# A minibinder against the bacterial ATP synthase epsilon chain

Target, the bacterial ATP synthase epsilon chain: MRSFPLHIVSQDKEVLSTEVESVTIPTGEGEITVLYKHVPLFTKVTTGQLVYRTSGEEVSVVVSNGFANVAPSGAVTVLVDSGVLARDISVEKAEAAIQAAHETMKKTRDQRELLLAEASLRQAMMEVKVAQKTRKTRI

Starting binder: MTRREQLQRQHRFYSRLLDAARGELARLTREARGRRGERAARNMQEEVDDFAAVTARIARKVEEAQ

This is the structural model for those sequences.
């Protein structure tokens, strides 16, 4: 099978770095699928589900807004504000984060704190949504 | 991996993306037609400026880790 490097990174950490056969990236113009020897590309990433395939297995990652680049070498870099593997999502923790964000939004008058709470809420809601889609039933 | 090595790796990823973003900005600016094309170029300029600021912050953190 033909593979290429995929790097998903944020300001503070590398979310993953692995060899993949394909990656499907959520963009503002819809999903794009990158395969081996894809032409160079720069595109905006929207919050959603990124899916990559390796060794016949599909792996889902919840990603925030960001950008993706396919280098001339074929390596793909996805830079996002945050990212988490779907299998690593704790629905319980994500639901608690939703509740905590709502409580913060109720209590604060600070505009900066409100904007941060809204971003946290959006991320946590996406995590719940993706975890529900990845699993057959919600527990 | 040390904190400095982690920061250096992140800086390399950001620098690569910044170069790609600057390339896209140059293309949009060159190909801009009408109000819509000019807005796209301005939006991309704002993204490039944000990338550059973050990249510079990471570079300073690498120097501080020396």
């Amino acid at each position: 099978m033909r593979s290429f490097p995929l790097h998903i990174v944020s300001q503070d950490k590398e979310v993953l770095s692995t060899e993949v056969e394909s990656v499907t990236i959520p963009t503002g113009e819809g999903e794009i699928t990158v395969l081996y020897k894809h032409v160079p590309l720069f595109t905006k990433v929207t919050t959603g589900q990124l899916v990559y395939r390796t060794s016949g297995e599909e792996v889902s990652v919840v990603v925030s807004n960001g950008f993706a680049n396919v280098a001339p070498s074929g390596a793909v870099t996805v830079l996002v504000d945050s990212g988490v593997l779907a299998r690593d999502i704790s629905v319980e923790k994500a639901e608690a984060a939703i509740q905590a964000a709502h409580e913060t939004m109720k209590k604060t008058r600070d505009q900066r704190e409100l904007l941060l709470a809204e971003a946290s809420l959006r991320q946590a809601m996406m995590e719940v949504k993706v975890a529900q889609k990845t699993r057959k039933t919600r527990i | 991996m040390t904190r400095r090595e982690q920061l250096q790796r992140q800086h390399r990823f950001y620098s690569r993306l910044l170069d790609a973003a600057r390339g896209e900005l140059a293309r949009l600016t060159r190909e801009a037609r009408g109000r819509r094309g000019e807005r796209a170029a301005r939006n991309m300029q704002e993204e490039v400026d944000d990338f550059a600021a973050v990249t510079a912050r990471i570079a300073r953190k690498v120097e501080e880790a020396q």

Nothing here has been measured at the bench; every structure and every outcome is a computed prediction.

## The inner face of helix 1

The first step pairs Gln10→Val with Tyr14→Phe. Binder Gln10 hydrogen-bonds to the backbone of target Ser10 and Lys13, while binder Tyr14 lies against target Ser10, Gln11 and Leu79 and bonds to the Gln11 backbone. The short version: much better predicted binding, so this becomes the parent sequence. Both new side chains reach target Val9, and binder Arg3, Phe13 and Ile58 add contacts. Nonpolar packing seems to outweigh the lost hydrogen bonds, though neither substitution can be credited alone.

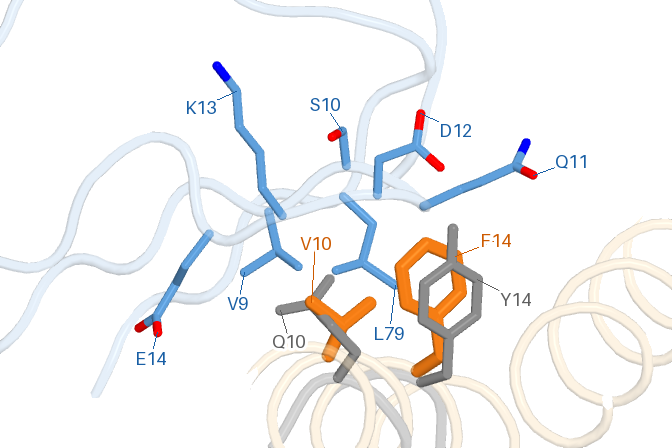
Gln10→Val and Tyr14→Phe, with old side chains gray, new ones orange and target residues, including Val9, Gln11 and Leu79, blue. Here and below, any dashes link polar atoms that lie close in one sampled model; the description keeps to bonds found in a majority of the models.

Next, Phe14→Tyr restores the hydroxyl to the ring beside target Gln11 and Leu79, and Leu17→Asn replaces a leucine resting on target Asn69, Thr77 and Leu79. In simulations of the complex, this variant is predicted to bind more favorably than the parent sequence, and both substitutions are kept. Binder Tyr14 now bonds to the backbone of target Val80, and binder Asn17 to target Asn69. Each polar group finds a partner, which probably repays the cost of shedding water.

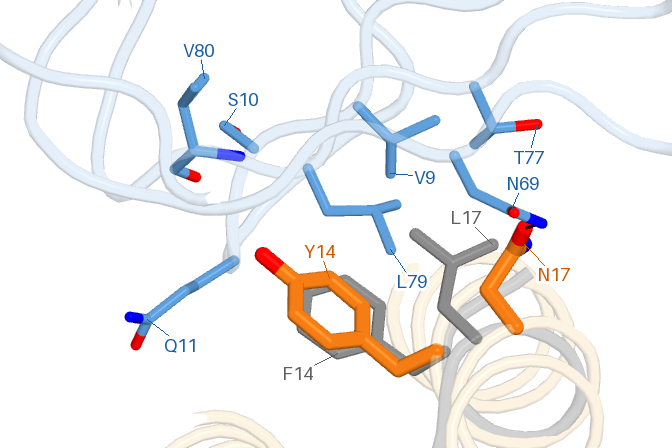
Phe14→Tyr and Leu17→Asn with target Gln11, Asn69, Thr77, Leu79 and Val80.

Asn17→Phe puts a ring in place of the amide bonded to target Asn69. It is a predicted loss for binding, and the asparagine stays. The ring additionally reaches target Phe42, Phe67 and Ala68, but the bonds to target Asn69 and Val80 disappear, and binder Phe51 loses target Phe42 and Leu79. The two binder rings may be competing for space.

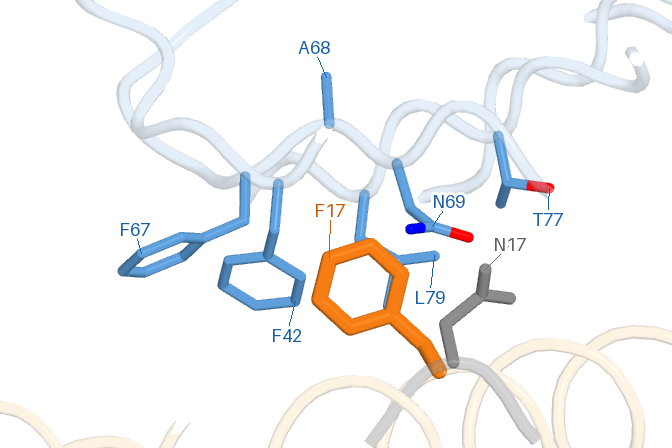
Asn17→Phe with target Phe42, Phe67, Ala68 and Asn69.

## Around the target's Gln11–Asp12 loop

Arg3→Asn replaces an arginine that makes a salt bridge and a backbone hydrogen bond with target Asp12. In short, binding is expected to be unchanged, and the parent sequence stands. Binder Asn3 finds no lasting partner, while binder Gln6 settles against target Lys13. A salt bridge near the helix end is probably exposed to water and worth little.

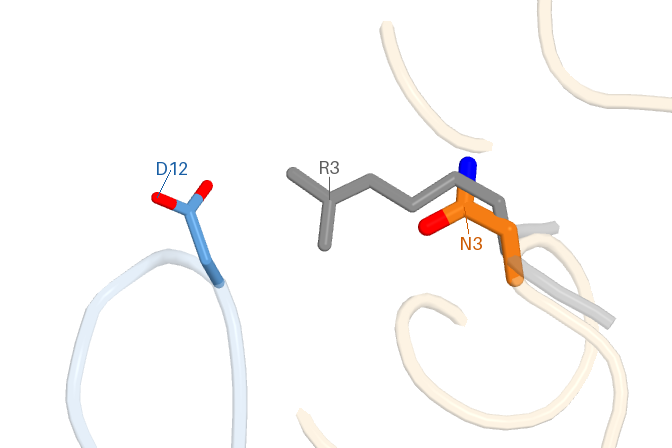
Arg3→Asn with target Asp12.

On helix 2, Arg57→Met replaces a side chain hydrogen-bonded to target Gln11. The modelled variant binds far less favorably than the parent sequence and is dropped. Its predicted placement is too uncertain to read contacts from. Methionine cannot reproduce the arginine's bond, but that alone hardly explains so large an effect.

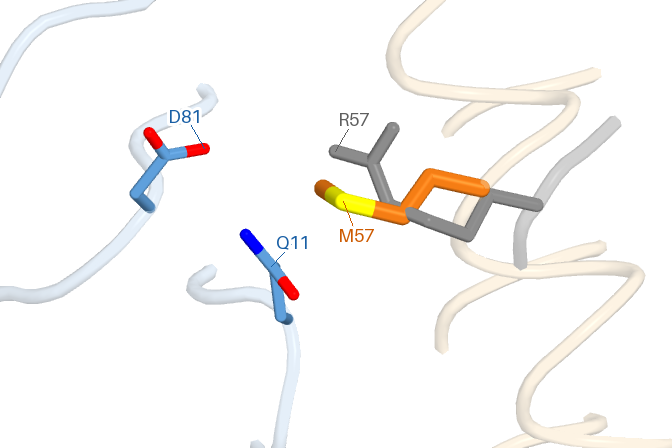
Arg57→Met with target Gln11 and Asp81.

Val10→Met lengthens the side chain lying among target Val9, Gln11 and Lys13. This is a large computed loss for binding, so valine stays. Methionine touches target Asp12 instead of Val9, and binder Arg3, Tyr14 and Arg57 all lose hydrogen bonds to the target. Such scattered damage suggests that the longer chain nudges the binder out of position.

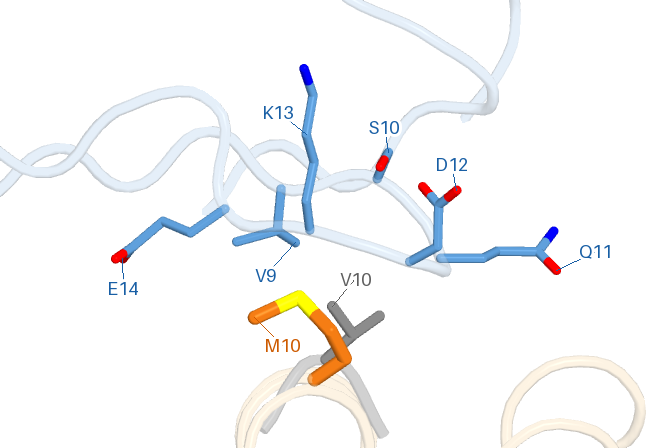
Val10→Met with target Val9, Gln11, Asp12 and Lys13.

## The strands bearing target His7 and Glu14

Phe13→Asn removes a ring that covers target His7, Val9 and Glu14. The brief answer is no predicted change, and the substitution is not kept. Asparagine only grazes target Val9, Thr77 and Leu79, and binder Arg57 loses its bond to target Gln11. Binder Tyr14 picks up target Val9, which may partly compensate.

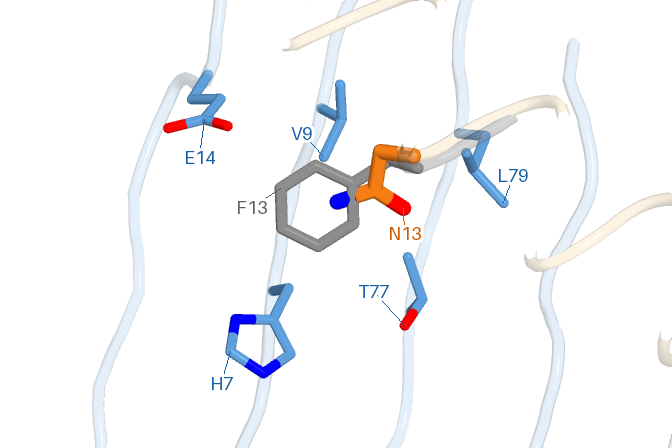
Phe13→Asn with target His7, Val9, Glu14, Thr77 and Leu79.

Phe13→Trp enlarges the ring over those same residues. This variant is computed to bind more favorably than the parent sequence and replaces it. Tryptophan keeps the old contacts, reaches target Thr77 and hydrogen-bonds to target Glu14, while binder Val48 meets target Phe42. Since phenylalanine appears dispensable, the benefit plausibly comes from the indole's extra reach and its NH donor.

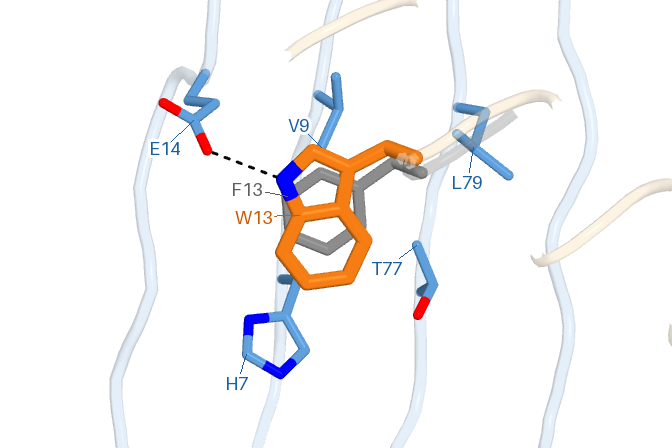
Phe13→Trp with target His7, Val9, Glu14 and Thr77.

## Both helices along the target's sheet

Ala20→Gly deletes a methyl group that just brushes target Asn69. It is predicted to be binding-neutral, and alanine stays. Glycine makes no persistent contact, and there was apparently little to lose.

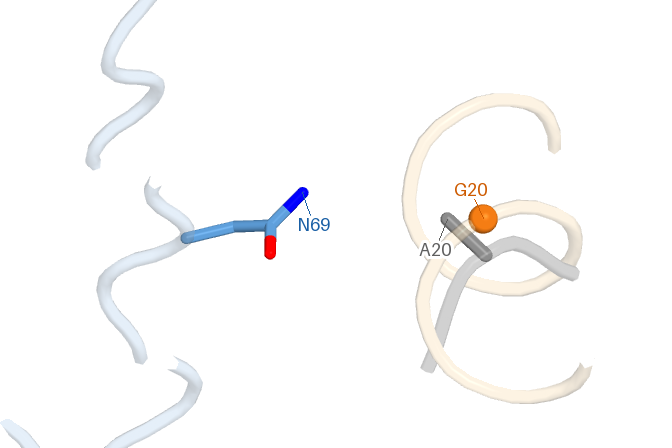
Ala20→Gly with target Asn69.

Thr55→Val alters a helix 2 residue with no stable hold on the target. The short version is again no expected change, leaving the parent sequence as it is. Binder Tyr14 gains a contact with target Ser10, but valine itself stays clear of the target, which probably explains the indifference.

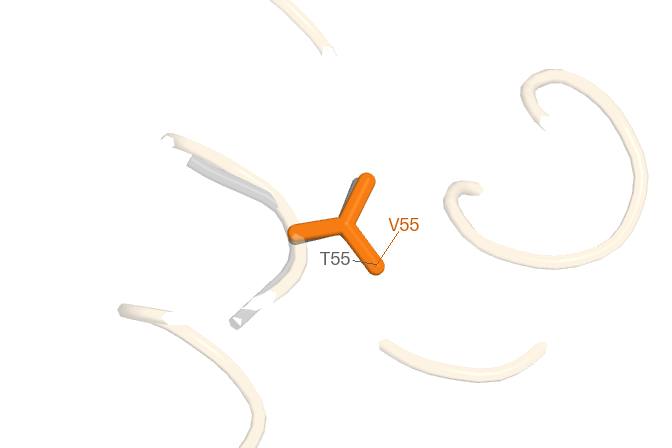
Thr55→Val, with no target residue near enough to draw.

Asn17→Phe now returns together with Phe51→Leu. The asparagine bonds to target Asn69, and the outgoing ring lies on target Phe42, Phe67 and Leu79. The modelled variant binds about as favorably as the parent sequence and is not adopted. Binder Phe17 spreads across the sheet as before, while binder Leu51 retains only target Phe67. The smaller leucine may relieve crowding between the rings, although Asn17→Phe alone was tried on an earlier parent sequence.

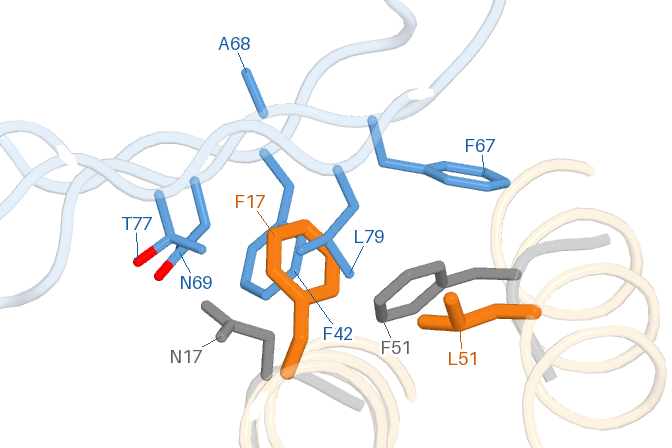
Asn17→Phe and Phe51→Leu with target Phe42, Phe67, Asn69 and Leu79.

Asn17→His swaps the same amide, bonded to target Asn69, for a polar ring. It is an expected loss for binding and is set aside. Histidine touches the same residues but bonds to target Thr77 instead, and binder Val48 leaves target Phe42. Polarity alone seems insufficient; asparagine's size and bonding geometry probably matter.

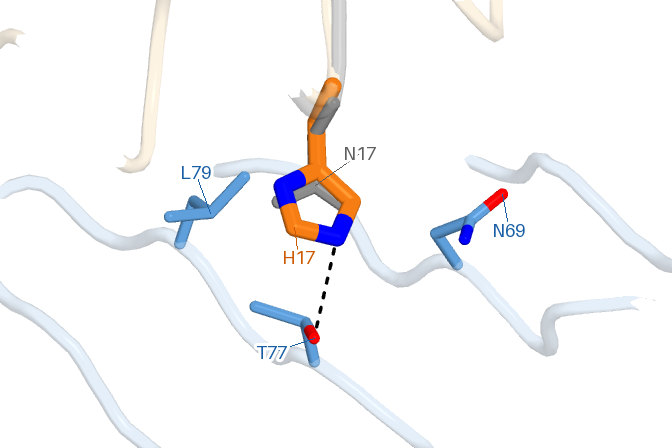
Asn17→His with target Asn69, Thr77 and Leu79.

The next step combines Val10→Ser, where valine touches target Val9, Gln11 and Lys13, with Phe51→Tyr, over target Phe42, Phe67 and Leu79. In short, predicted binding is much worse, and neither is kept. Tyrosine preserves the ring's contacts, but serine trades packing for bonds to the backbone of target Ser10 and Lys13. Target Glu14 loses its packing with binder Arg9 and its bond to binder Trp13. Losing valine's nonpolar fit is a plausible cause, though the pair cannot be separated.

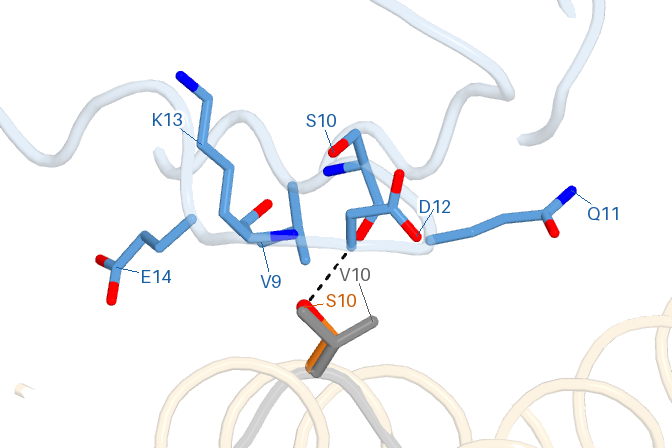
Val10→Ser with target Val9, Ser10, Lys13 and Glu14.

Phe51→Tyr, on that same patch, is then paired with Leu7→Tyr, where leucine skims target Gln11 and Asp12. The variant is predicted to bind less favorably than the parent sequence, which stands. Binder Tyr51 again keeps its contacts; binder Tyr7 and Val10 meet target Asp12, which loses its salt bridge to binder Arg3. That bridge seemed dispensable earlier, so an unpartnered hydroxyl at binder position 51 is a suspect, but no variant isolates it.

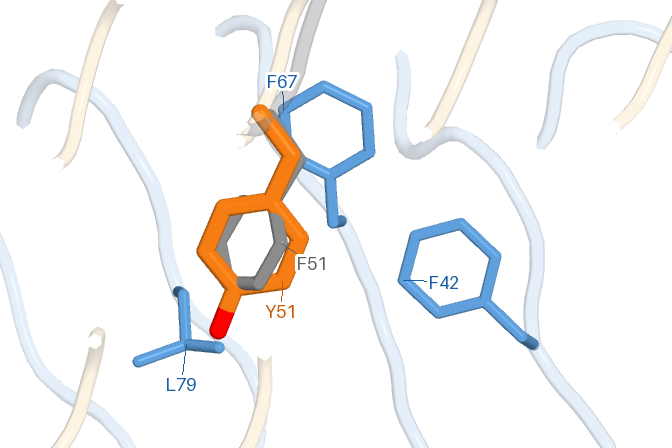
Phe51→Tyr with target Phe42, Phe67 and Leu79.

## The strand from target Phe42 to Lys44

Glu47→Phe replaces a helix 2 glutamate in only glancing contact with target Phe42, Thr43, Lys44 and Phe67. It is a predicted gain for binding and is carried forward. The ring sits firmly against those residues, and binder Leu7, Glu24 and Asp50 gain contacts, although binder Val48 and Phe51 let go of target Phe42. An aromatic face probably suits this largely nonpolar patch better than a carboxylate does.

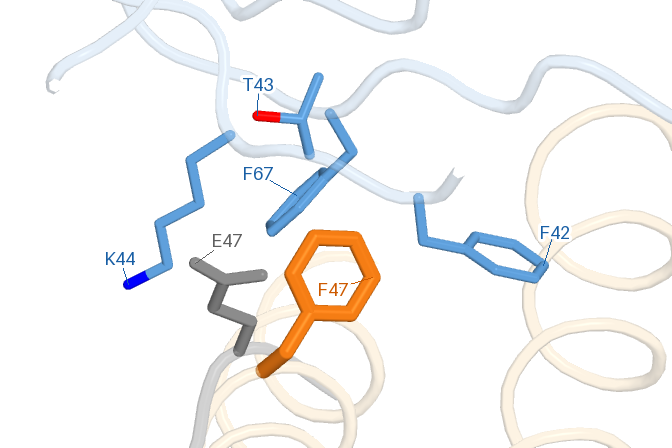
Glu47→Phe with target Phe42, Thr43, Lys44 and Phe67.

Tyr14→Phe removes the hydroxyl bonded to the backbone of target Val80, while Glu24→Phe replaces a glutamate leaning on target Phe42. The short version: no predicted change, so neither is kept. Binder Phe14 lies against target Ser10, Gln11 and Leu79, and binder Phe24 reaches only target Phe42. The two effects may both be small, or they may cancel.

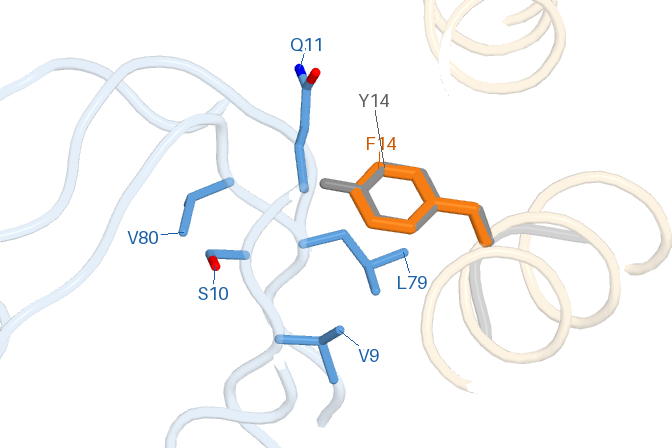
Tyr14→Phe with target Ser10, Gln11, Leu79 and Val80.

## The whole interface

The best design carries Gln10→Val, Phe13→Trp, Leu17→Asn and Glu47→Phe, and is predicted to bind far better than the start.

Its sequence: MTRREQLQRVHRWYSRNLDAARGELARLTREARGRRGERAARNMQEFVDDFAAVTARIARKVEEAQ

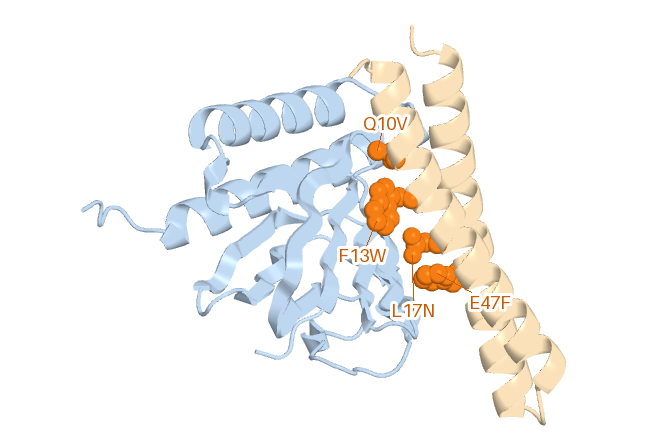
The final complex, with the target pale blue, the binder pale orange and side chains that differ from the start as orange spheres.

The predictions favor close nonpolar packing with a few well-placed hydrogen bonds. On binder helix 1, that means a compact valine at 10, a tryptophan at 13 bonding to target Glu14, an aromatic ring at 14 over target Leu79, and an asparagine at 17 facing target Asn69. On helix 2, they favor phenylalanines at 47 and 51 to cover target Phe42, Phe67 and Leu79, and arginine over methionine at 57, for reasons the contacts leave unclear.

Binder positions 3, 20 and 55 tolerate the substitutions tried. The predictions argue against methionine at 10 and against histidine or phenylalanine at 17 while binder Phe51 is present. Serine at 10 and tyrosine at 7 or 51 also look unfavorable, though that evidence comes only from paired substitutions.